User: How can a small helical protein grip a surface where greasy side chains lie among charges of both signs? The target is a Uma2 family endonuclease from Streptomyces, or possibly one domain of it.

Target: MAATHVSFLSVSRSLCEITRRIIHALEDRFGRDINVKTDVRIDFPGFENGFCPDVMKLRDDAERDPERGWRHEDVEFVAEVISRGTGMNDYGPKKAAYADAGVPVYLIAGQGRCHLFTDPKDGEYRTDSRFDFGERMDLTHTLLDLTLDTATFPRD

Starting minibinder: MSEELKDGFYAEYGERMKEELRRRLEEILDPDSLEFHFAFKVLFYTKLEEFRRENGISEEEIFRYESDMYREFKEEFRRFIEREVRRERRR

Structure prediction before any mutation:
């Protein structure tokens, strides 16, 4: 049986759909001109902390520096969309780097769950909120000021 | 160290990953799409984890090199998809 092959195809399509729905929610709140990047390199402070977040929202007036690229100081939101076996760094060194850089809102989505991290201080997120897919995730107290509906997020 | 890691990973998994992507070619024709991005990302990290475990490499050690490997291989596989699309259109 080709179950393993079908599983890889299904997983990547699910992650793509979750990502698209997150981007759509941002666009619904802020308009189509929102400054959102997917898989675009940005260097965060620290050793070898150049990452390509799945979703990255920048300040509307952020500008790309020809030599430096995008500035970590302009990052307002990062989302990483994970599957089984791909999320260890997103809960570990990447999370620490985002917190140390002061990224105000960090979301990890996948495997039927969302983890929302806010209030970065001293290299840590002070608030860790967990939601199952199907719930409405309240982000109205963040700079995103929206509610994310996860009812239609596909499960891995 | 990083060149040995990269070369070893590519030698074992490079052709297998290309074949998996070729099987999805009609879905990932546009290498700038989310479809290509996640097809590549899931495949790359799945195989990198297999390689890491097979070779006894710690998660901390692999993390030091994975970002550069990811970008280098994604660019290589972008070019691979572009060549495959050209081949299909000539037929």
């Amino acid at each position: 049986m080709a179950a393993t092959h079908v599983s890889f195809l299904s997983v990547s399509r699910s992650l793509c759909e979750i990502t698209r729905r997150i981007i759509h929610a941002l666009e619904d709140r802020f308009g189509r001109d929102i400054n959102v990047k997917t898989d675009v390199r940005i260097d965060f402070p620290g050793f070898e902390n150049g990452f390509c977040p799945d979703v990255m929202k920048l300040r509307d007036d952020a500008e790309r520096d020809p030599e430096r690229g995008w500035r970590h100081e302009d990052v307002e939101f990062v989302a990483e969309v994970i599957s089984r076996g791909t999320g260890m760094n997103d809960y570990g060194p990447k999370k620490a780097a985002y917190a140390d850089a002061g990224v105000p809102v960090y979301l990890i989505a996948g495997q039927g769950r969302c983890h929302l991290f806010t209030d970065p201080k001293d290299g840590e997120y002070r608030t860790d909120s967990r939601f199952d897919f199907g719930e409405r995730m309240d982000l109205t107290h963040t700079l995103l000021d929206l509610t994310l509906d996860t009812a239609t997020f596909p499960r891995d | 160290m990083s060149e040995e890691l990269k070369d070893g990973f590519y030698a074992e998994y490079g052709e297998r990953m290309k074949e998996e992507l070729r099987r999805r070619l009609e879905e990932i024709l546009d290498p700038d799409s989310l479809e290509f991005h996640f097809a590549f990302k899931v495949l790359f990290y799945t195989k990198l984890e297999e390689f890491r475990r097979e070779n006894g490499i710690s998660e901390e050690e692999i993390f030091r090199y994975e970002s550069d490997m990811y970008r280098e291989f994604k660019e290589e596989f972008r070019r691979f998809i572009e060549r495959e699309v050209r081949r299909e259109r000539r037929r």

Model: It has to cover nonpolar patches while leaving charged groups with partners or water. The binder's first two helices meet a target helix bearing Phe8, Cys16 and Arg20, while its third lies against target loops carrying Asp39, Arg41 and Phe51. All structures and outcomes here are computed, and none is measured in an assay.

User: Each step starts from the best design so far, the incumbent. What do the binder swaps Arg23Glu and His37Arg do?

Model: They are predicted to be harmless, and the incumbent stays. Binder position 23 has no lasting contact either way. In helix 2, His37 touches target Asp39 and hydrogen-bonds to Asp54, whereas arginine bonds to target Thr38, perhaps an even trade.

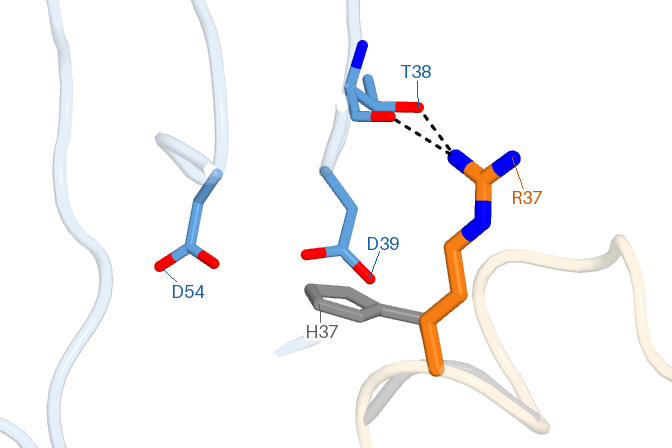
His37Arg near target Thr38, Asp39 and Asp54, with the old side chain gray, the new one orange and target residues blue. Here and below, any dashes link polar atoms that lie close in one sampled model; the text follows the consensus of the predictions, so the two can differ.

User: What about Leu34Phe with Ser67Asn?

Model: Predicted binding is much weaker. Leu34, in helix 2, nestles against target Cys16, Thr19, Arg20 and Thr38, and phenylalanine also reaches Ile23. In helix 3, Ser67's hydrogen bond to the target's Gly50 backbone gives way to asparagine resting on Phe51. Either swap could be responsible.

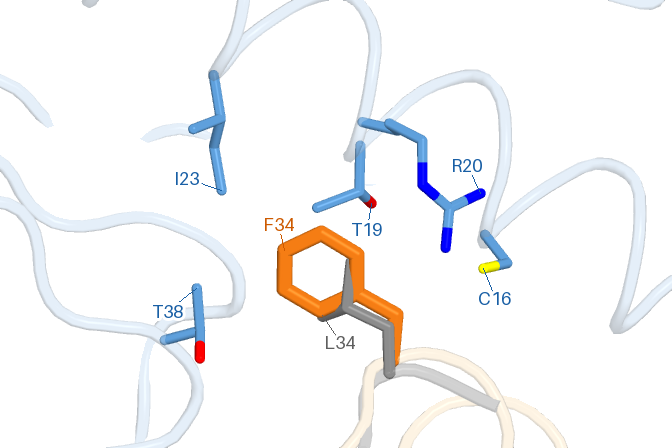
Leu34Phe among target Cys16, Thr19, Arg20, Ile23 and Thr38.

User: And Arg71Glu?

Model: The modelled interface holds level, so the swap is not kept. Arg71, in helix 3, lies against target Cys52 and the like-charged Arg41. Glutamate retains both contacts and forms a salt bridge with Arg41, as does binder Asp68. The contacts do not explain why better charge pairing brings no gain.

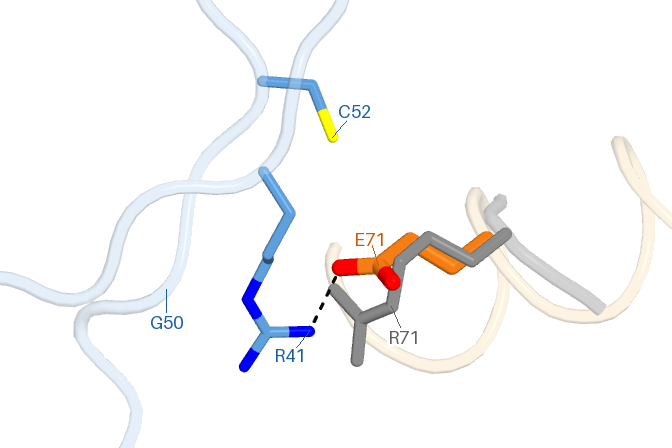
Arg71Glu beside target Arg41, Gly50 and Cys52.

User: How does Glu35Ala fare?

Model: It is predicted to diminish binding. This helix 2 glutamate leans on target Cys16 and forms a salt bridge with Arg20. Alanine only grazes Cys16 and has no charge, which probably accounts for the loss.

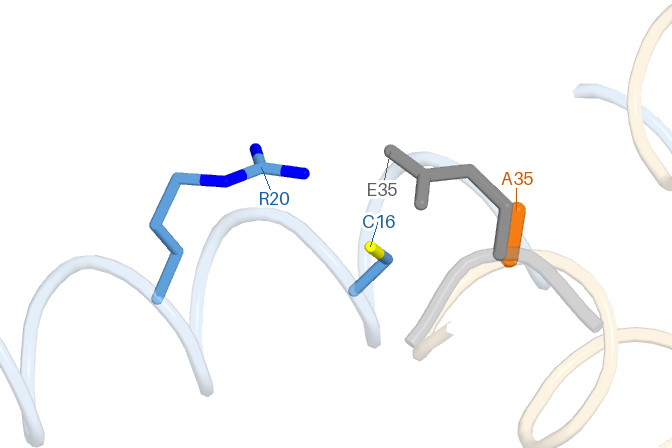
Glu35Ala facing target Cys16 and Arg20.

User: What happens with Tyr70Trp?

Model: The modelled interface improves, making this the incumbent. Like tyrosine, tryptophan in helix 3 touches and hydrogen-bonds to target Asp39, but it also reaches Cys52. Binder Lys74 now rests against Asp39, and binder Lys41 bonds to the target's Val81 backbone. The larger ring plausibly covers more surface while preserving a hydrogen-bond donor.

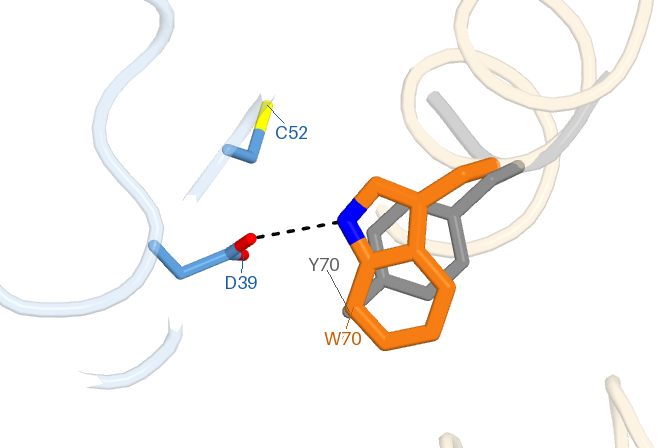
Tyr70Trp beside target Asp39 and Cys52.

User: What about Thr46Asn plus Ser67Ile?

Model: Predicted binding is about the same, and neither is carried forward. Thr46, in helix 2, has no stable contact in the incumbent, and asparagine merely brushes target Arg84 and Gly85. Isoleucine exchanges serine's bond to target Gly50 for nonpolar contact with Phe51 and Cys52, which may compensate.

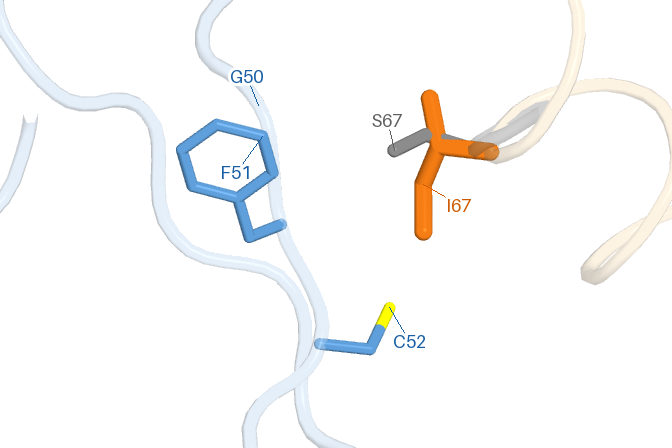
Ser67Ile near target Gly50, Phe51 and Cys52.

User: What does Arg71Glu do with Trp70 present?

Model: It is predicted to be harmless, with no gain, so the incumbent stands. Glutamate again replaces a like-charge pairing with a salt bridge to target Arg41 and stays against Cys52. The cost of shedding water may offset that attraction.

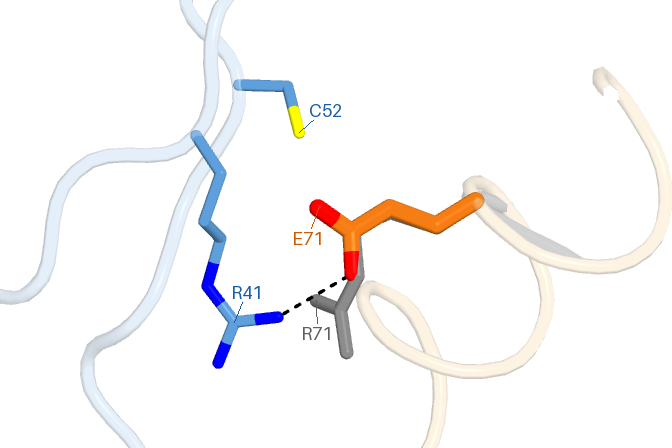
Arg71Glu with target Arg41 and Cys52.

User: And Arg24Phe with Arg64Phe?

Model: The pair is predicted to be harmful. Arg24, in helix 1, touches target Phe8 and Leu9 and hydrogen-bonds to Ser12, though it sits near the positive Arg13. Phenylalanine adds target His5 but loses that bond. In helix 3, Phe64 presses on target Phe47 and Glu48, which arginine only skims. Binder Glu35 also loses its bridge to target Arg20, so polar losses may outweigh the added packing.

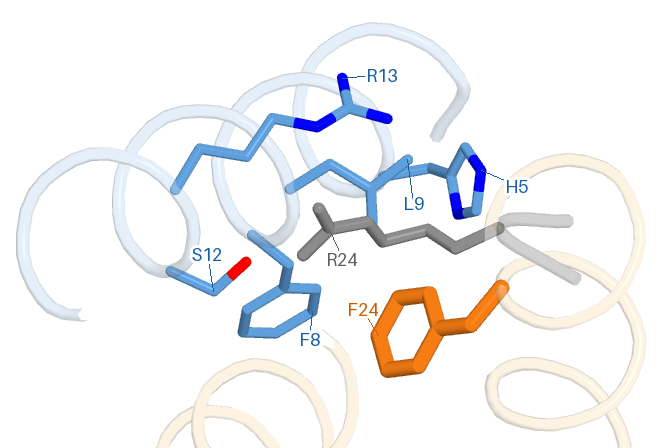
Arg24Phe near target His5, Phe8, Leu9, Ser12 and Arg13.

User: How does Leu34Gln fare?

Model: The modelled interface deteriorates sharply. Glutamine makes only glancing contact with target Cys16, Thr19, Ile23 and Thr38, and neighbouring binder Glu35 loses its salt bridge. This lone swap suggests that the patch suits leucine's branched hydrocarbon far better than a polar amide.

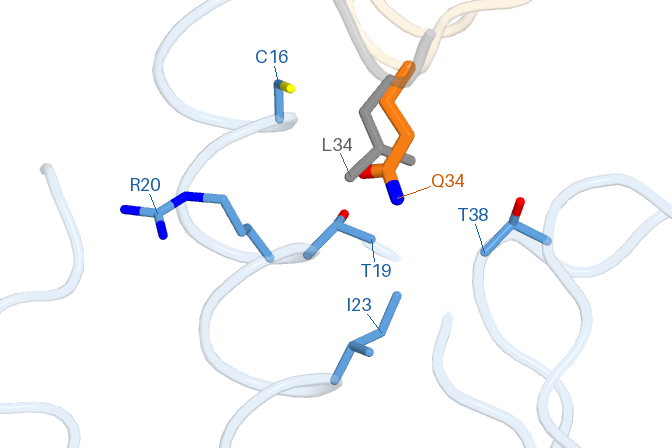
Leu34Gln among target Cys16, Thr19, Arg20, Ile23 and Thr38.

User: What about Leu34Phe with Leu43Phe?

Model: Together they are predicted to diminish binding greatly. Phe34 keeps target Cys16 and Thr38 but loses Thr19 and Arg20, while position 43, further along helix 2, meets target Phe8 either way. Salt bridges to target Arg13 and Arg20 disappear. The ring may fit poorly at 34, although neither step containing it isolates it.

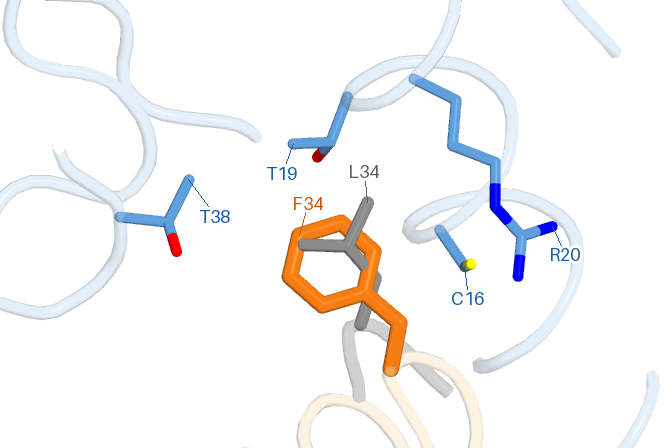
Leu34Phe with target Cys16, Thr19, Arg20 and Thr38.

User: And Arg24Gly with Leu34Thr?

Model: Predicted binding is weaker. Glycine gives up arginine's contacts apart from a faint touch on target Leu9, and it tends to loosen helices. Of leucine's target partners, threonine retains only Cys16. Both swaps shrink the contact, so either may contribute.

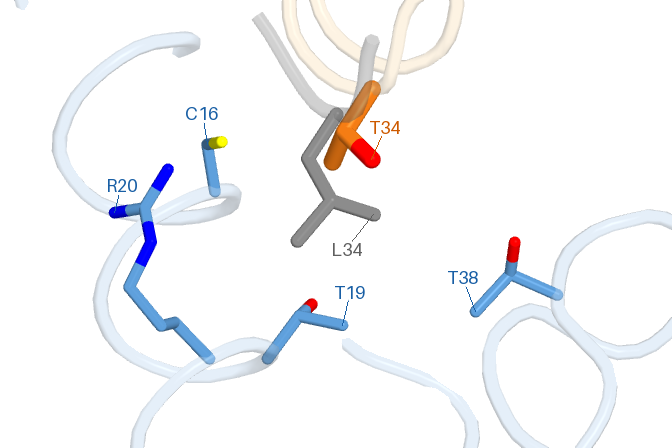
Leu34Thr near target Cys16, Thr19, Arg20 and Thr38.

User: What comes of Arg24Trp and Phe63Gln?

Model: This step is predicted to be very harmful. Phe63, in helix 3, sits against target Phe51, Asn89 and Pro93; glutamine instead meets Met88 and makes a backbone hydrogen bond with Asn89. Trp24 bonds to target His5 rather than Ser12, and binder Glu35 switches from target Arg20 to Arg13. The binder appears to shift, perhaps through lost aromatic packing, added bulk at 24, or both.

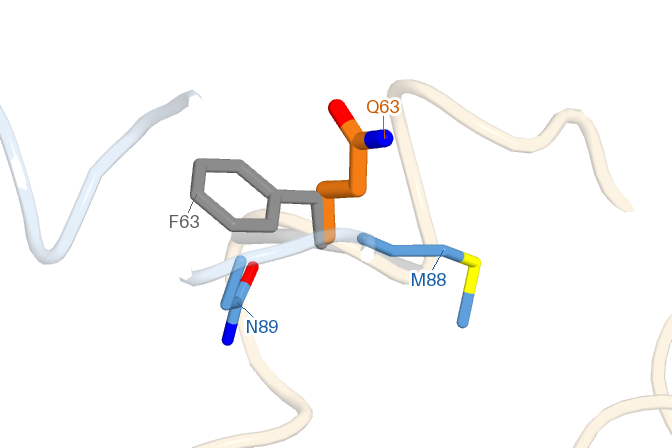
Phe63Gln near target Met88 and Asn89, with the old binder laid onto the new pose.

User: What about Lys74Gln?

Model: The modelled interface deteriorates. Lys74, in helix 3, lies against target Asp39 in a salt bridge, whereas neutral glutamine finds no lasting partner. The positive charge seems to matter here.

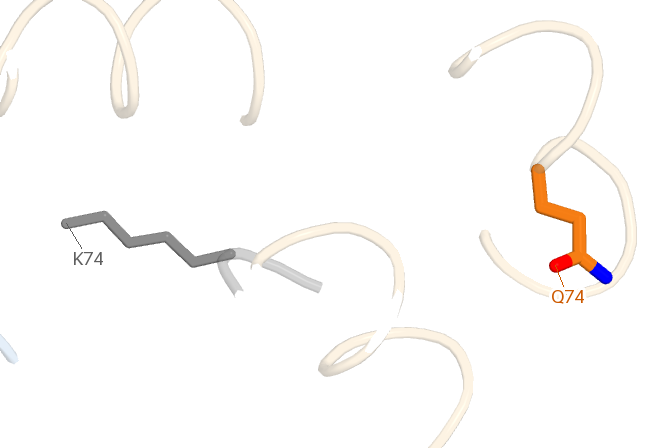
Lys74Gln, with the old binder laid onto the new pose and no target residue close enough to draw.

User: And Glu20Asn with Leu43Phe?

Model: They are predicted to diminish binding. Binder position 20, in helix 1, has no regular contact before or after. Leu43 rests on target Phe8, which phenylalanine here scarcely reaches. Looser packing could be the cause, but so could asparagine's poor fit to a helix.

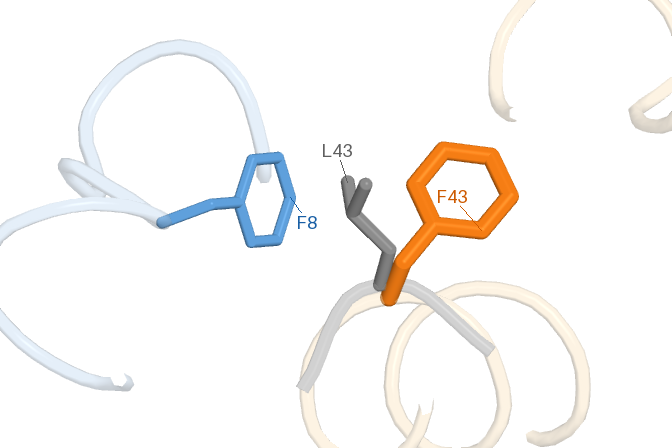
Leu43Phe beside target Phe8.

User: What do Arg24Asn and Arg71Glu do together?

Model: They are predicted to boost binding, and both enter the incumbent. Asn24 keeps contact with target Leu9, giving up Phe8 and the Ser12 bond but removing a positive charge near Arg13. Glu71 bridges to target Arg41 as before. Since Arg71Glu alone makes little difference, Arg24Asn appears necessary for the gain, though it may not suffice. Relieved repulsion cannot be the whole explanation, because phenylalanine, glycine and tryptophan also remove that charge, in pairs that fare worse.

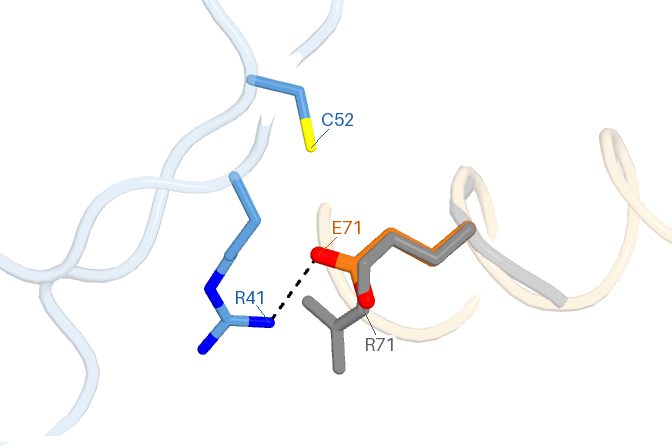
Arg71Glu facing target Arg41 and Cys52.

User: How about Ser2Arg with Lys47Tyr?

Model: Predicted binding is essentially unchanged, and the incumbent stays. Neither position, in helices 1 and 2 respectively, holds a target contact before or after. Elsewhere, binder Asn24 bonds to target His5 and binder Phe63 reaches target Lys94, without evident benefit.

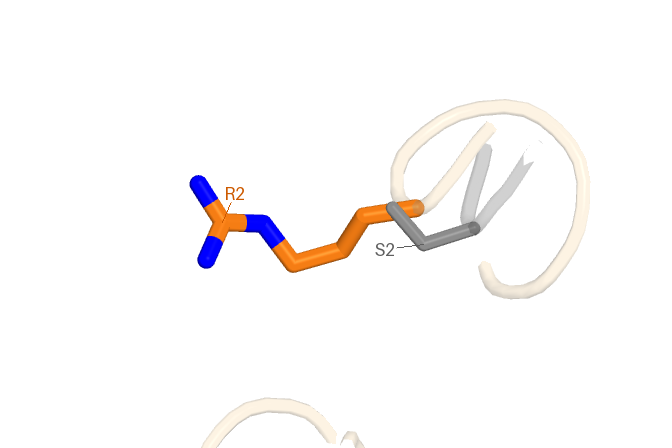
Ser2Arg, with no target residue close enough to draw.

User: Which design comes out best overall?

Model: The one carrying Arg24Asn, Tyr70Trp and Arg71Glu. Its predicted binding is stronger than the starting design's, and its interface is modelled with confidence.

Final sequence: MSEELKDGFYAEYGERMKEELRRNLEEILDPDSLEFHFAFKVLFYTKLEEFRRENGISEEEIFRYESDMWEEFKEEFRRFIEREVRRERRR

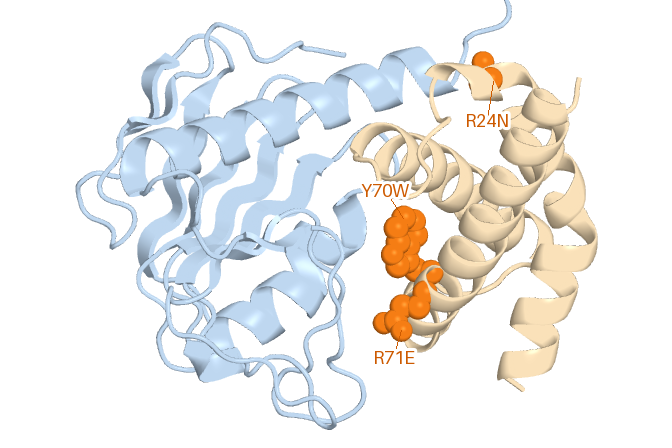
The final complex, with the target pale blue, the binder pale orange and side chains that differ from the start as orange spheres.

User: So what does this target want from a binder?

Model: The predictions favor a nonpolar face on helix 2, with leucine at 34 against target Cys16, Thr19 and Thr38. Binder Phe38, Val42 and Leu43 continue that face along the target helix, though the first two are never varied. On helix 3, they favor tryptophan at 70, which combines breadth with a hydrogen bond to target Asp39, and probably an aromatic ring at 63 against target Phe51 and Pro93.

Around these, they favor complementary charges: binder Glu35 for target Arg20 and binder Lys74 for target Asp39, with the unvaried binder Lys41 meeting target Asp54. Asparagine at 24 with glutamate at 71 is preferred to arginines facing the target's arginines, although the salt bridge at 71 brings no predicted gain alone.

The predictions argue against glutamine at 34 and against removing the charges at 35 or 74. Less certainly, because the swaps come in pairs, they disfavor phenylalanine or threonine at 34, phenylalanine at 43, glutamine at 63, and glycine or aromatic rings at 24.